# Designing a Minibinder for a Glutaredoxin Family Protein

The target is a glutaredoxin family protein from unclassified *Prochlorococcus*.

Target sequence: MAAFSLVLYTRKGCCLCEGLEKKLRELKLNKVTPQLSLRVVDIDHQLTPADVRERYNLEVPVMCIGPSDSLHKLIPLPRVSPRLNGEGLLKWLQKTCLNALESF

Starting binder: PSEDEELEAFARFARLLKRILRHFLEKRVGNQSPKIRALRELYYDIEFFLWIFPERDEDDYEMLRQLRRRIMRRIRRNRRAVRRAVREYLADQ

Modelled complex:
């Protein structure tokens, strides 16, 4: 089990969300340090809290990172360019996740 | 006008429409009606266009043309809802 989760907040009909989710699922996230597990959250799902839906309403896609056992401590990551994919996206994630986790 | 000039004019229009749609949609967070979902899809297509356009390279132009066409089609198909969003925006200024 990865100690940290990369959380992607999405919404149906969001083209940028769909593209980013596909790219993330194709990545080898176990090669990122620290190792990450991907969690995808549809903000319109019945079980998704209303405050999450309000917070990310038109901001999706939003990626956050935090300890897998303390999801109340999620840190939002910068918005990623839709032009990044493959190795470029993986390198961007490596740098960005490490920078974000320094605050822990 | 050149293609870049036409796309820049479109980008200016898209930025204004993005502001209008954001104002309208921020009040309707949990609304899942077909009309509101269609306006969200329009909003996201506009965001995609506006993200790519400033740093575009020659490989991006077909994508930008397709996005512009799709955005205009969504506006045409949802003309009443877009007009309502415009009226609400103007009333609230």
């Amino acid at each position: 089990m990865a100690a940290f989760s990369l959380v992607l907040y999405t919404r149906k009909g969001c083209c940028l969300c769909e593209g980013l989710e596909k790219k993330l699922r194709e990545l080898k996230l176990n090669k990122v340090t620290p190792q990450l597990s991907l969690r995808v959250v549809d903000i319109d799902h019945q079980l998704t809290p209303a405050d999450v839906r309000e917070r990310y309403n038109l901001e999706v896609p939003v990626m956050c990172i935090g300890p897998s056992d303390s999801l109340h401590k999620l840190i939002p990551l910068p918005r990623v360019s839709p032009r990044l994919n493959g190795e470029g996206l993986l390198k961007w994630l490596q740098k960005t996740c490490l920078n974000a986790l320094e605050s822990f | 006008p050149s293609e870049d000039e036409e796309l820049e004019a479109f980008a200016r229009f898209a930025r204004l429409l993005k502001r209008i749609l954001r104002h309208f949609l921020e009040k309707r967070v949990g609304n899942q009606s077909p009309k509101i979902r269609a306006l969200r899809e329009l909003y996201y297509d506009i965001e995609f266009f506006l993200w790519i356009f400033p740093e575009r390279d020659e490989d991006d132009y077909e994508m930008l043309r397709q996005l512009r066409r799709r955005i205009m089609r969504r506006i045409r198909r949802n003309r009443r809802a877009v007009r309502r969003a415009v009226r609400e925006y103007l009333a609230d200024q």

All structures here were modeled, and every effect on binding is a computed estimate that has not been tested in the laboratory.

## Helix 2 against C15, L16 and P82

The first variant carried F48E, in the binder's helix 2. Relative to the baseline, here the starting binder, F48E was predicted to make the interaction with the target weaker, so the baseline stayed. F48 had packed against the target's C15, L16 and P82, while E48 kept only L16. A likely reason is that a charged side chain made poor use of a largely nonpolar patch.

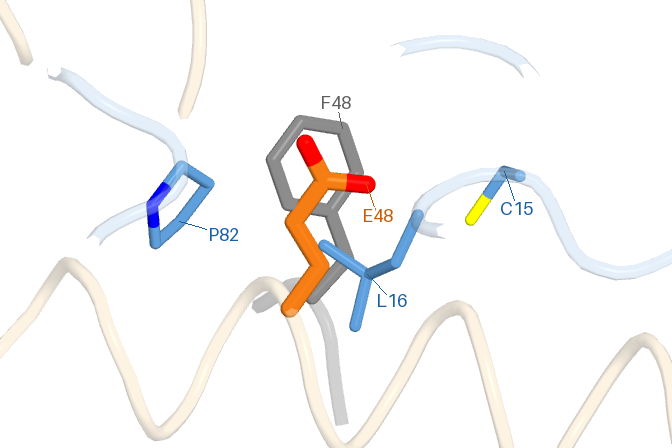
Close-up of F48E with the target's C15, L16 and P82; the old side chain is gray, the new one orange and the target's residues blue. Here and below, any dashes link polar atoms that lie close in one sampled model; the text goes by what most predictions agree on, which may be fewer bonds.

The next variant was W51E, one helical turn further along. The modeled complex suggested that W51E, versus the baseline, did not appreciably change binding to the target, and it was not carried forward. W51 had lain across the target's R79, V80, S81 and P82. E51 gave up much of that surface but formed a salt bridge with R79 and still touched P82. The new charge pairing plausibly made up for the lost aromatic contact.

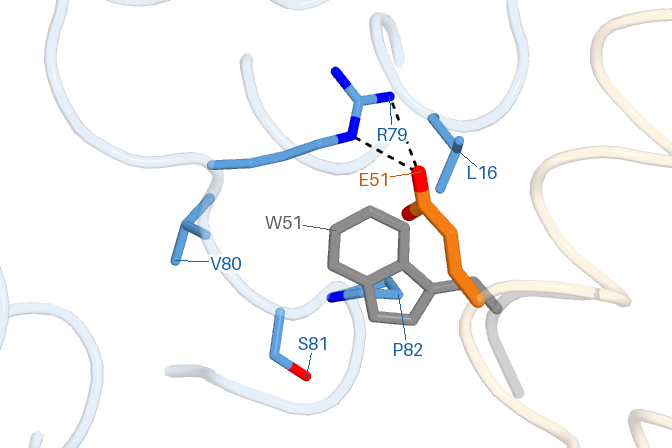
Close-up of W51E with the target's L16, R79, V80, S81 and P82.

## Helix 3 and the binder's loops

M63R placed a positive charge on helix 3. Its predicted interaction with the target was likely about equal to that of the baseline, which was retained. Neither M63 nor R63 held a steady contact with the target, which fits the small effect.

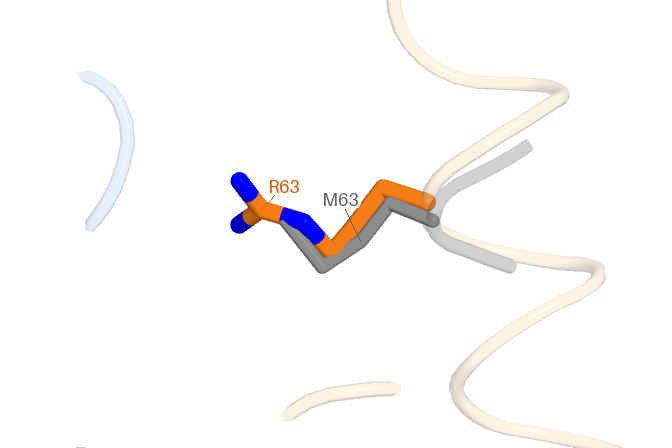
Close-up of M63R, with no target residue close enough to be drawn.

A four-mutation variant followed: G30E + Q32R in the loop after helix 1, W51T in helix 2 and R70K in helix 3. Against the target, it was predicted to be about as good a binder as the baseline, which again stayed in place. E30 gained a salt bridge with the target's R53, and R32 gained one with D44, although R32 also sat near the like-charged R53. Meanwhile, T51 kept only the P82 part of tryptophan's contact, and the binder's E47 lost its salt bridge with R79. Gains and losses may have offset one another, but the variant could not separate them.

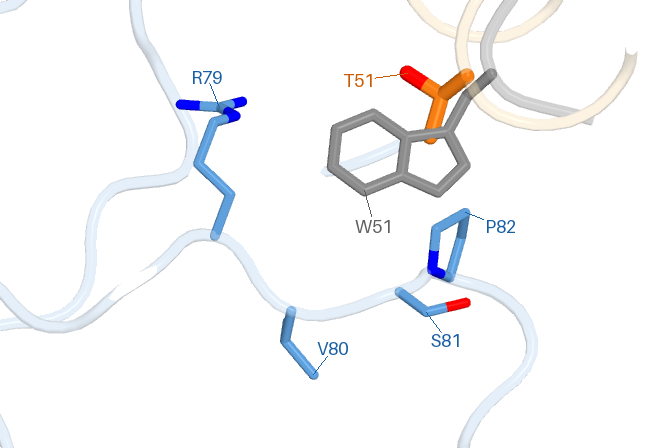
Close-up of W51T with the target's R79, V80, S81 and P82.

E55N changed the loop between helices 2 and 3. Applied to this binder, it was predicted to yield a looser binder of the target and was dropped. E55 had only grazed the target's R83, whereas N55 made a hydrogen bond to R83 through its own backbone. Even so, the mutation removed a negative charge beside a positive residue, which may explain the loss.

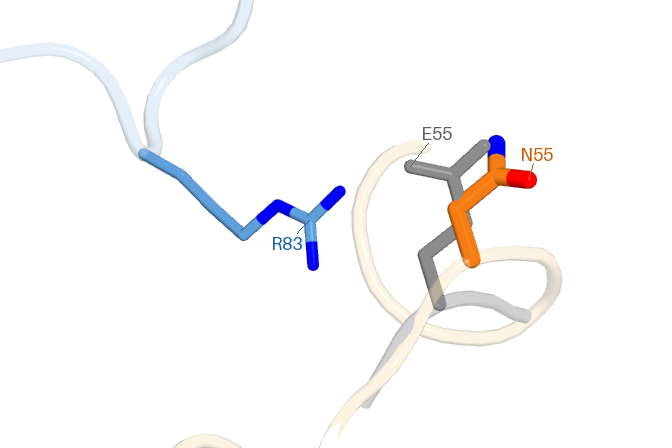
Close-up of E55N with the target's R83.

R70I returned to helix 3. In this variant, the binder's hold on the target was predicted to be weaker, so the baseline did not change. R70 had made only slight contact with the target's C15, and I70 made no steady contact at all. W51 picked up contact with L16, yet the prediction still fell. The contacts do not account for this well. One possibility is that the positive charge mattered, since R70K had kept it within a variant that held level.

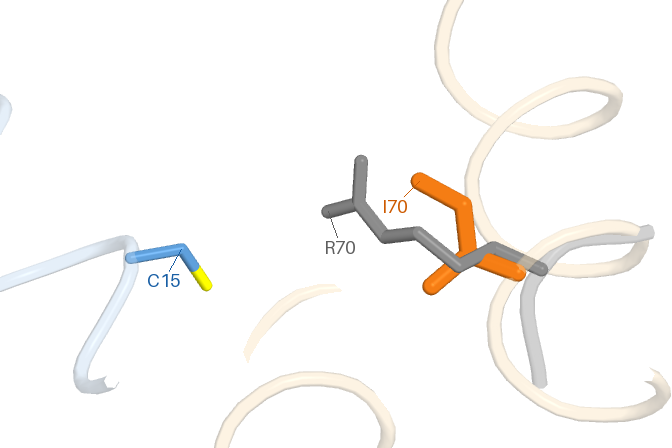
Close-up of R70I with the target's C15.

## The central turns of helix 2

The next variant combined E26A in helix 1 with D45A + E47V + F48M in helix 2. Relative to the baseline, the set was predicted to make the interaction with the target much weaker, and it was rejected. In the baseline, E26 lay at the fringe of the target's N57 and L58, D45 lay near C15, E47 formed a salt bridge with R79, and F48 packed on C15, L16 and P82. The model could not place the changed binder reliably, so its new contacts cannot be read. Two acids and an aromatic ring left the helix together, and no single change can be blamed.

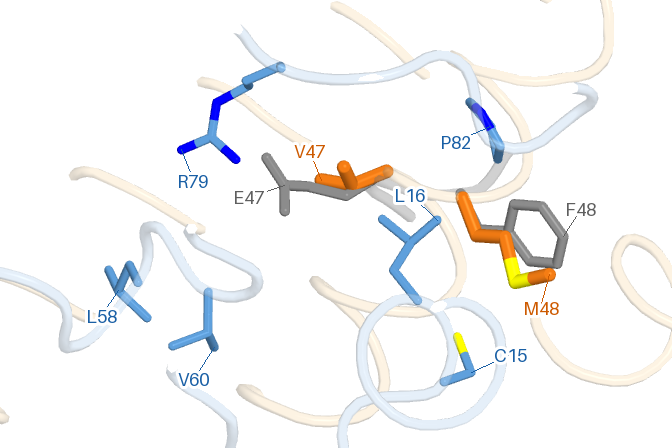
Close-up of F48M and E47V with the target's C15, L16, L58, V60, R79 and P82.

Y44F removed one hydroxyl group from helix 2. The modeled complex suggested that Y44F, versus the baseline, tightened binding to the target, and it became the new baseline. Y44 had hydrogen-bonded to the target's R11 and packed on R11, G13, C14 and V60. F44 lost the hydrogen bond and the G13 contact, kept the other three and added L58. The fully nonpolar ring probably suited L58 and V60 better.

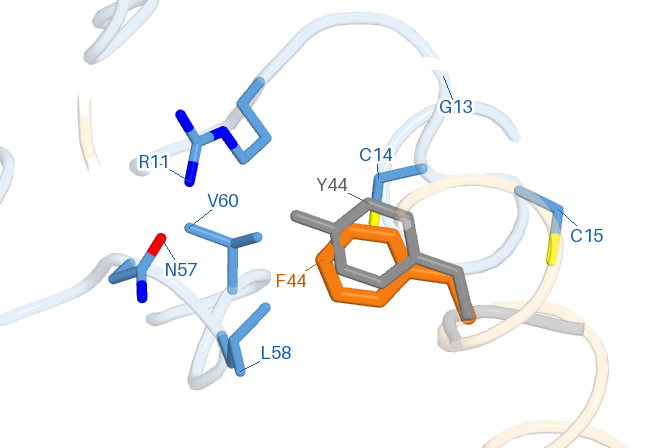
Close-up of Y44F with the target's R11, G13, C14, C15, N57, L58 and V60.

On that background came Y43F + D45L + F48E + W51E, all in helix 2. The predicted interaction with the target was likely better than that of the baseline, and all four mutations were carried forward. F43 still packed on the target's L58, and L45 now packed on C15, which D45 had scarcely reached. E48 kept C15 and L16 but lost P82, while E51 paired with R79 and kept P82. In the starting binder, F48E alone had been predicted to hurt and W51E to be neutral. That makes Y43F and D45L plausible sources of the gain, but neither was tested separately.

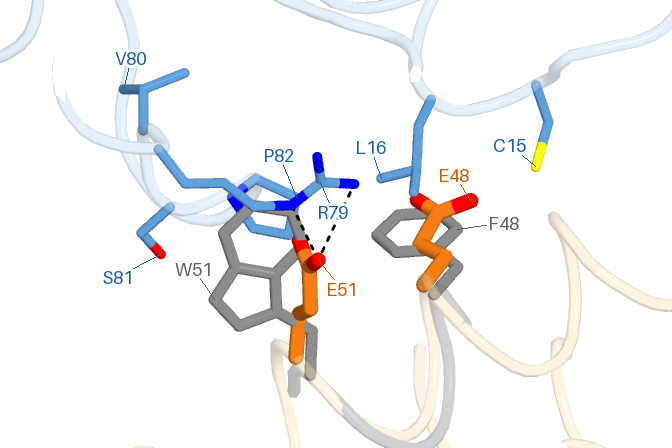
Close-up of W51E and F48E with the target's C15, L16, R79, V80, S81 and P82.

## From the D44 contact to the R83 contact

Q32H altered the loop after helix 1. Regarding the target, this variant was predicted to be about as good a binder as the baseline, which was kept. Q32 had hydrogen-bonded to the target's D44, and H32 packed against the same residue instead. Either polar side chain seemed able to serve here.

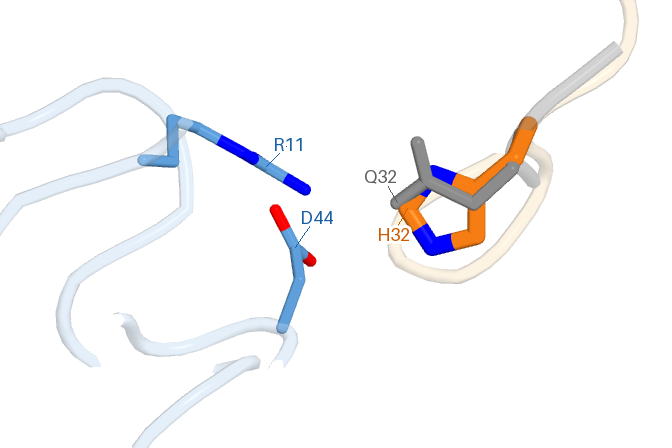
Close-up of Q32H with the target's R11 and D44.

The next variant joined E47Q + E48D in helix 2 with D57A in the following loop and D60E in helix 3. Applied to this binder, the set was predicted to yield a much looser binder of the target, and it was discarded. Q47 lost E47's salt bridge with R79 and its L16 contact, D48 no longer reached C15, and A57 lost the salt bridge with R83. E60 preserved its pairing with R83. Nearby, L45 lost C15 and E51 lost P82. Fewer negative charges facing two arginines may have contributed, though the mutations were not separated.

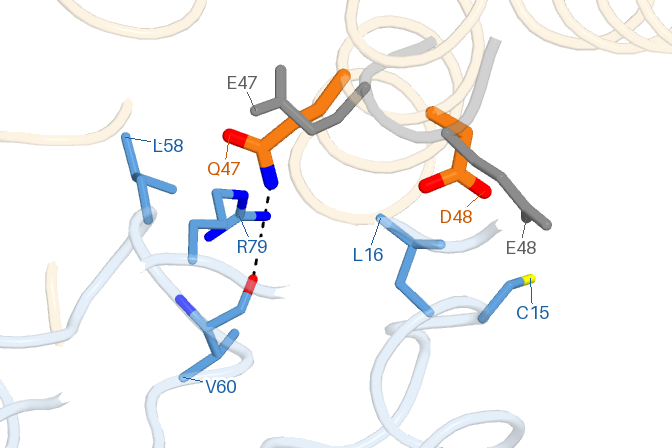
Close-up of E47Q and E48D with the target's C15, L16, L58, V60 and R79.

L25E put a charge on helix 1. In this variant, the binder's hold on the target was predicted to be much weaker, and the baseline stood. L25 had packed on the target's L58, but E25 only skimmed N57. The neighboring V29 also lost its backbone hydrogen bond to R11 and its contact with R53. A negative charge was probably a poor replacement for a nonpolar side chain beside leucine.

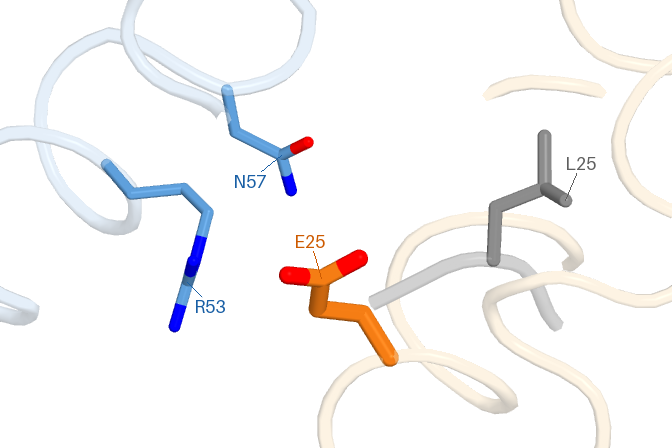
Close-up of L25E with the target's R53 and N57, the old binder laid onto the new pose.

L45P came next, in the middle of helix 2. Relative to the baseline, L45P was predicted to make the interaction with the target much weaker, and it was not kept. L45 had packed on the target's C15, but the model gave no dependable placement for P45. Proline disrupts helices, so the damage likely reached beyond one contact.

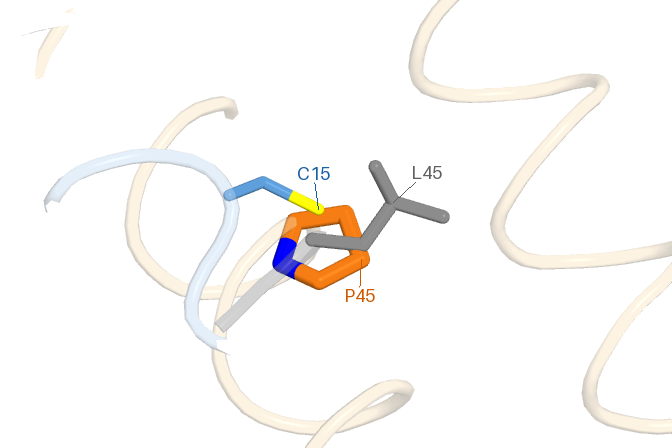
Close-up of L45P with the target's C15.

Another combination held Q32Y in the loop and L45M + E51L + I52E in helix 2. The modeled complex suggested that this set, versus the baseline, greatly loosened binding to the target, and it was set aside. Y32 kept the hydrogen bond to D44 and also packed on it. M45 hardly touched C15, while L51 gained L16 but gave up the salt bridge with R79. E52 lost P82 and paired with R83, as D57 lost its own salt bridge with that arginine. The weaker contact at C15 and the lost charge pairing at R79 may both have mattered, but the blame cannot be divided.

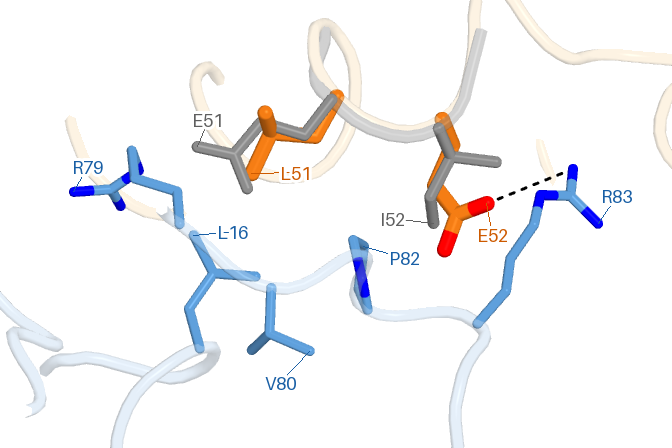
Close-up of E51L and I52E with the target's L16, R79, V80, P82 and R83.

## The start of helix 2 and its neighbor, helix 1

I36V trimmed a side chain near the start of helix 2. Its predicted interaction with the target was likely better than that of the baseline, so V36 was carried forward. Neither side chain held a steady contact with the target, and E47 even lost its salt bridge with R79. The contacts do not explain the gain.

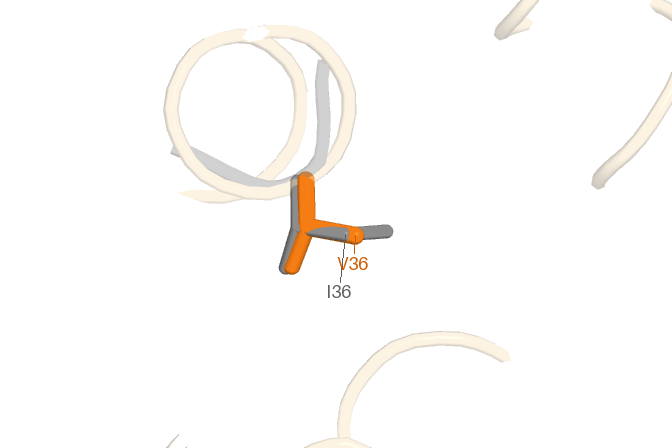
Close-up of I36V, with no target residue close enough to be drawn.

L25H revisited helix 1. Regarding the target, this variant was predicted to be a much worse binder than the baseline, which was retained. Both L25 and H25 packed on the target's L58, so the contact alone does not explain the drop. Histidine's greater polarity is a possible reason, in line with the result for L25E.

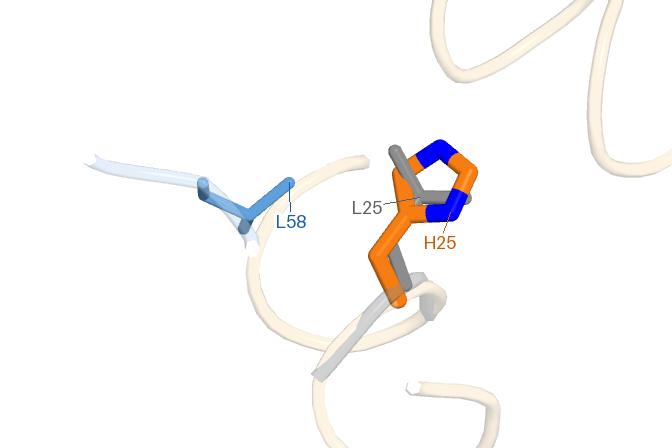
Close-up of L25H with the target's L58.

F44Y restored the hydroxyl in helix 2. Applied to this binder, it was predicted to yield a looser binder of the target, so F44 remained. Y44 gained hydrogen bonds to the target's R11 and to the backbone of N57, but lost contact with L58. The added polar contacts apparently did not repay the loss of a purely nonpolar ring, mirroring the earlier Y44F result.

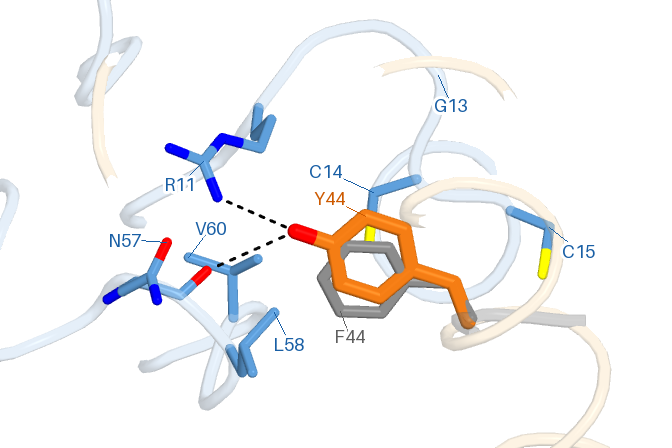
Close-up of F44Y with the target's R11, G13, C14, C15, N57, L58 and V60.

R22K exchanged one positive side chain for another on helix 1. In this variant, the binder's hold on the target was predicted to be essentially unchanged, and R22 was kept. K22 still packed on the target's L58 but lost the salt bridge with E59. That pairing seemed to add little here.

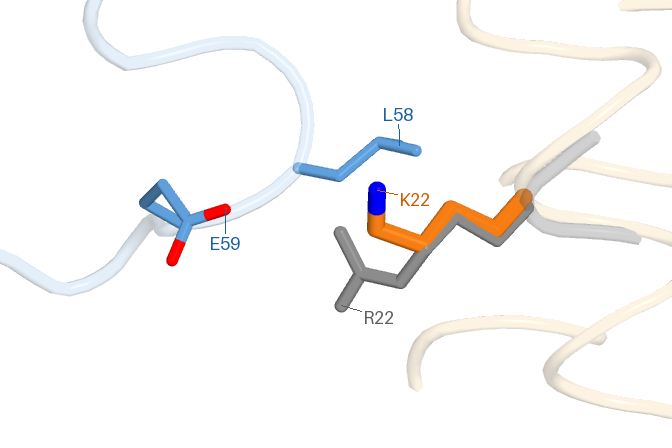
Close-up of R22K with the target's L58 and E59.

## The final design

The best design was therefore the I36V variant, which also carried Y43F, Y44F, D45L, F48E and W51E. It was predicted to bind far better than the starting binder.

Final binder: PSEDEELEAFARFARLLKRILRHFLEKRVGNQSPKVRALRELFFLIEEFLEIFPERDEDDYEMLRQLRRRIMRRIRRNRRAVRRAVREYLADQ

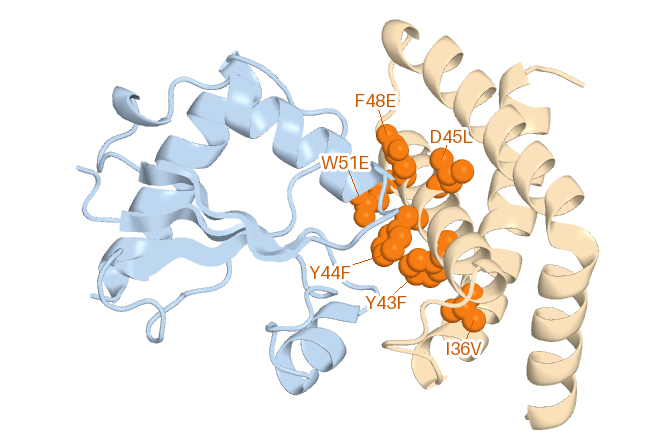
The whole final complex, with the target pale blue, the binder pale orange and the side chains that differ from the start shown as orange spheres.

## What this target wants from a binder

Around the target's L58 and V60, the predictions favor nonpolar side chains: leucine at 25 and phenylalanine at 44. Glutamate or histidine at 25, and tyrosine at 44, were each predicted to cost binding. Phenylalanine at 43 also fits this region, though it was tested only in company.

Near C15, leucine at 45 looks suitable, with the same caveat, while proline there should be avoided. Position 48 depends on its setting: glutamate was unfavorable alone in the starting binder, yet was part of a better combination.

Facing R79 and R83, the predictions lean toward acidic side chains. E51 can stand in for tryptophan, and E55 is better kept than changed to asparagine. D57 and D60 pair with R83 in the final model, but the value of each remains unisolated. The salt bridge from E47 to R79 appears dispensable, since I36V improved the prediction without it.

Other positions allow more freedom. Position 32 accepts glutamine or histidine beside D44, and position 22 accepts arginine or lysine. At 70, isoleucine is best avoided, even though that position hardly touches the target. The gain from I36V is a reminder that a contact list does not capture everything.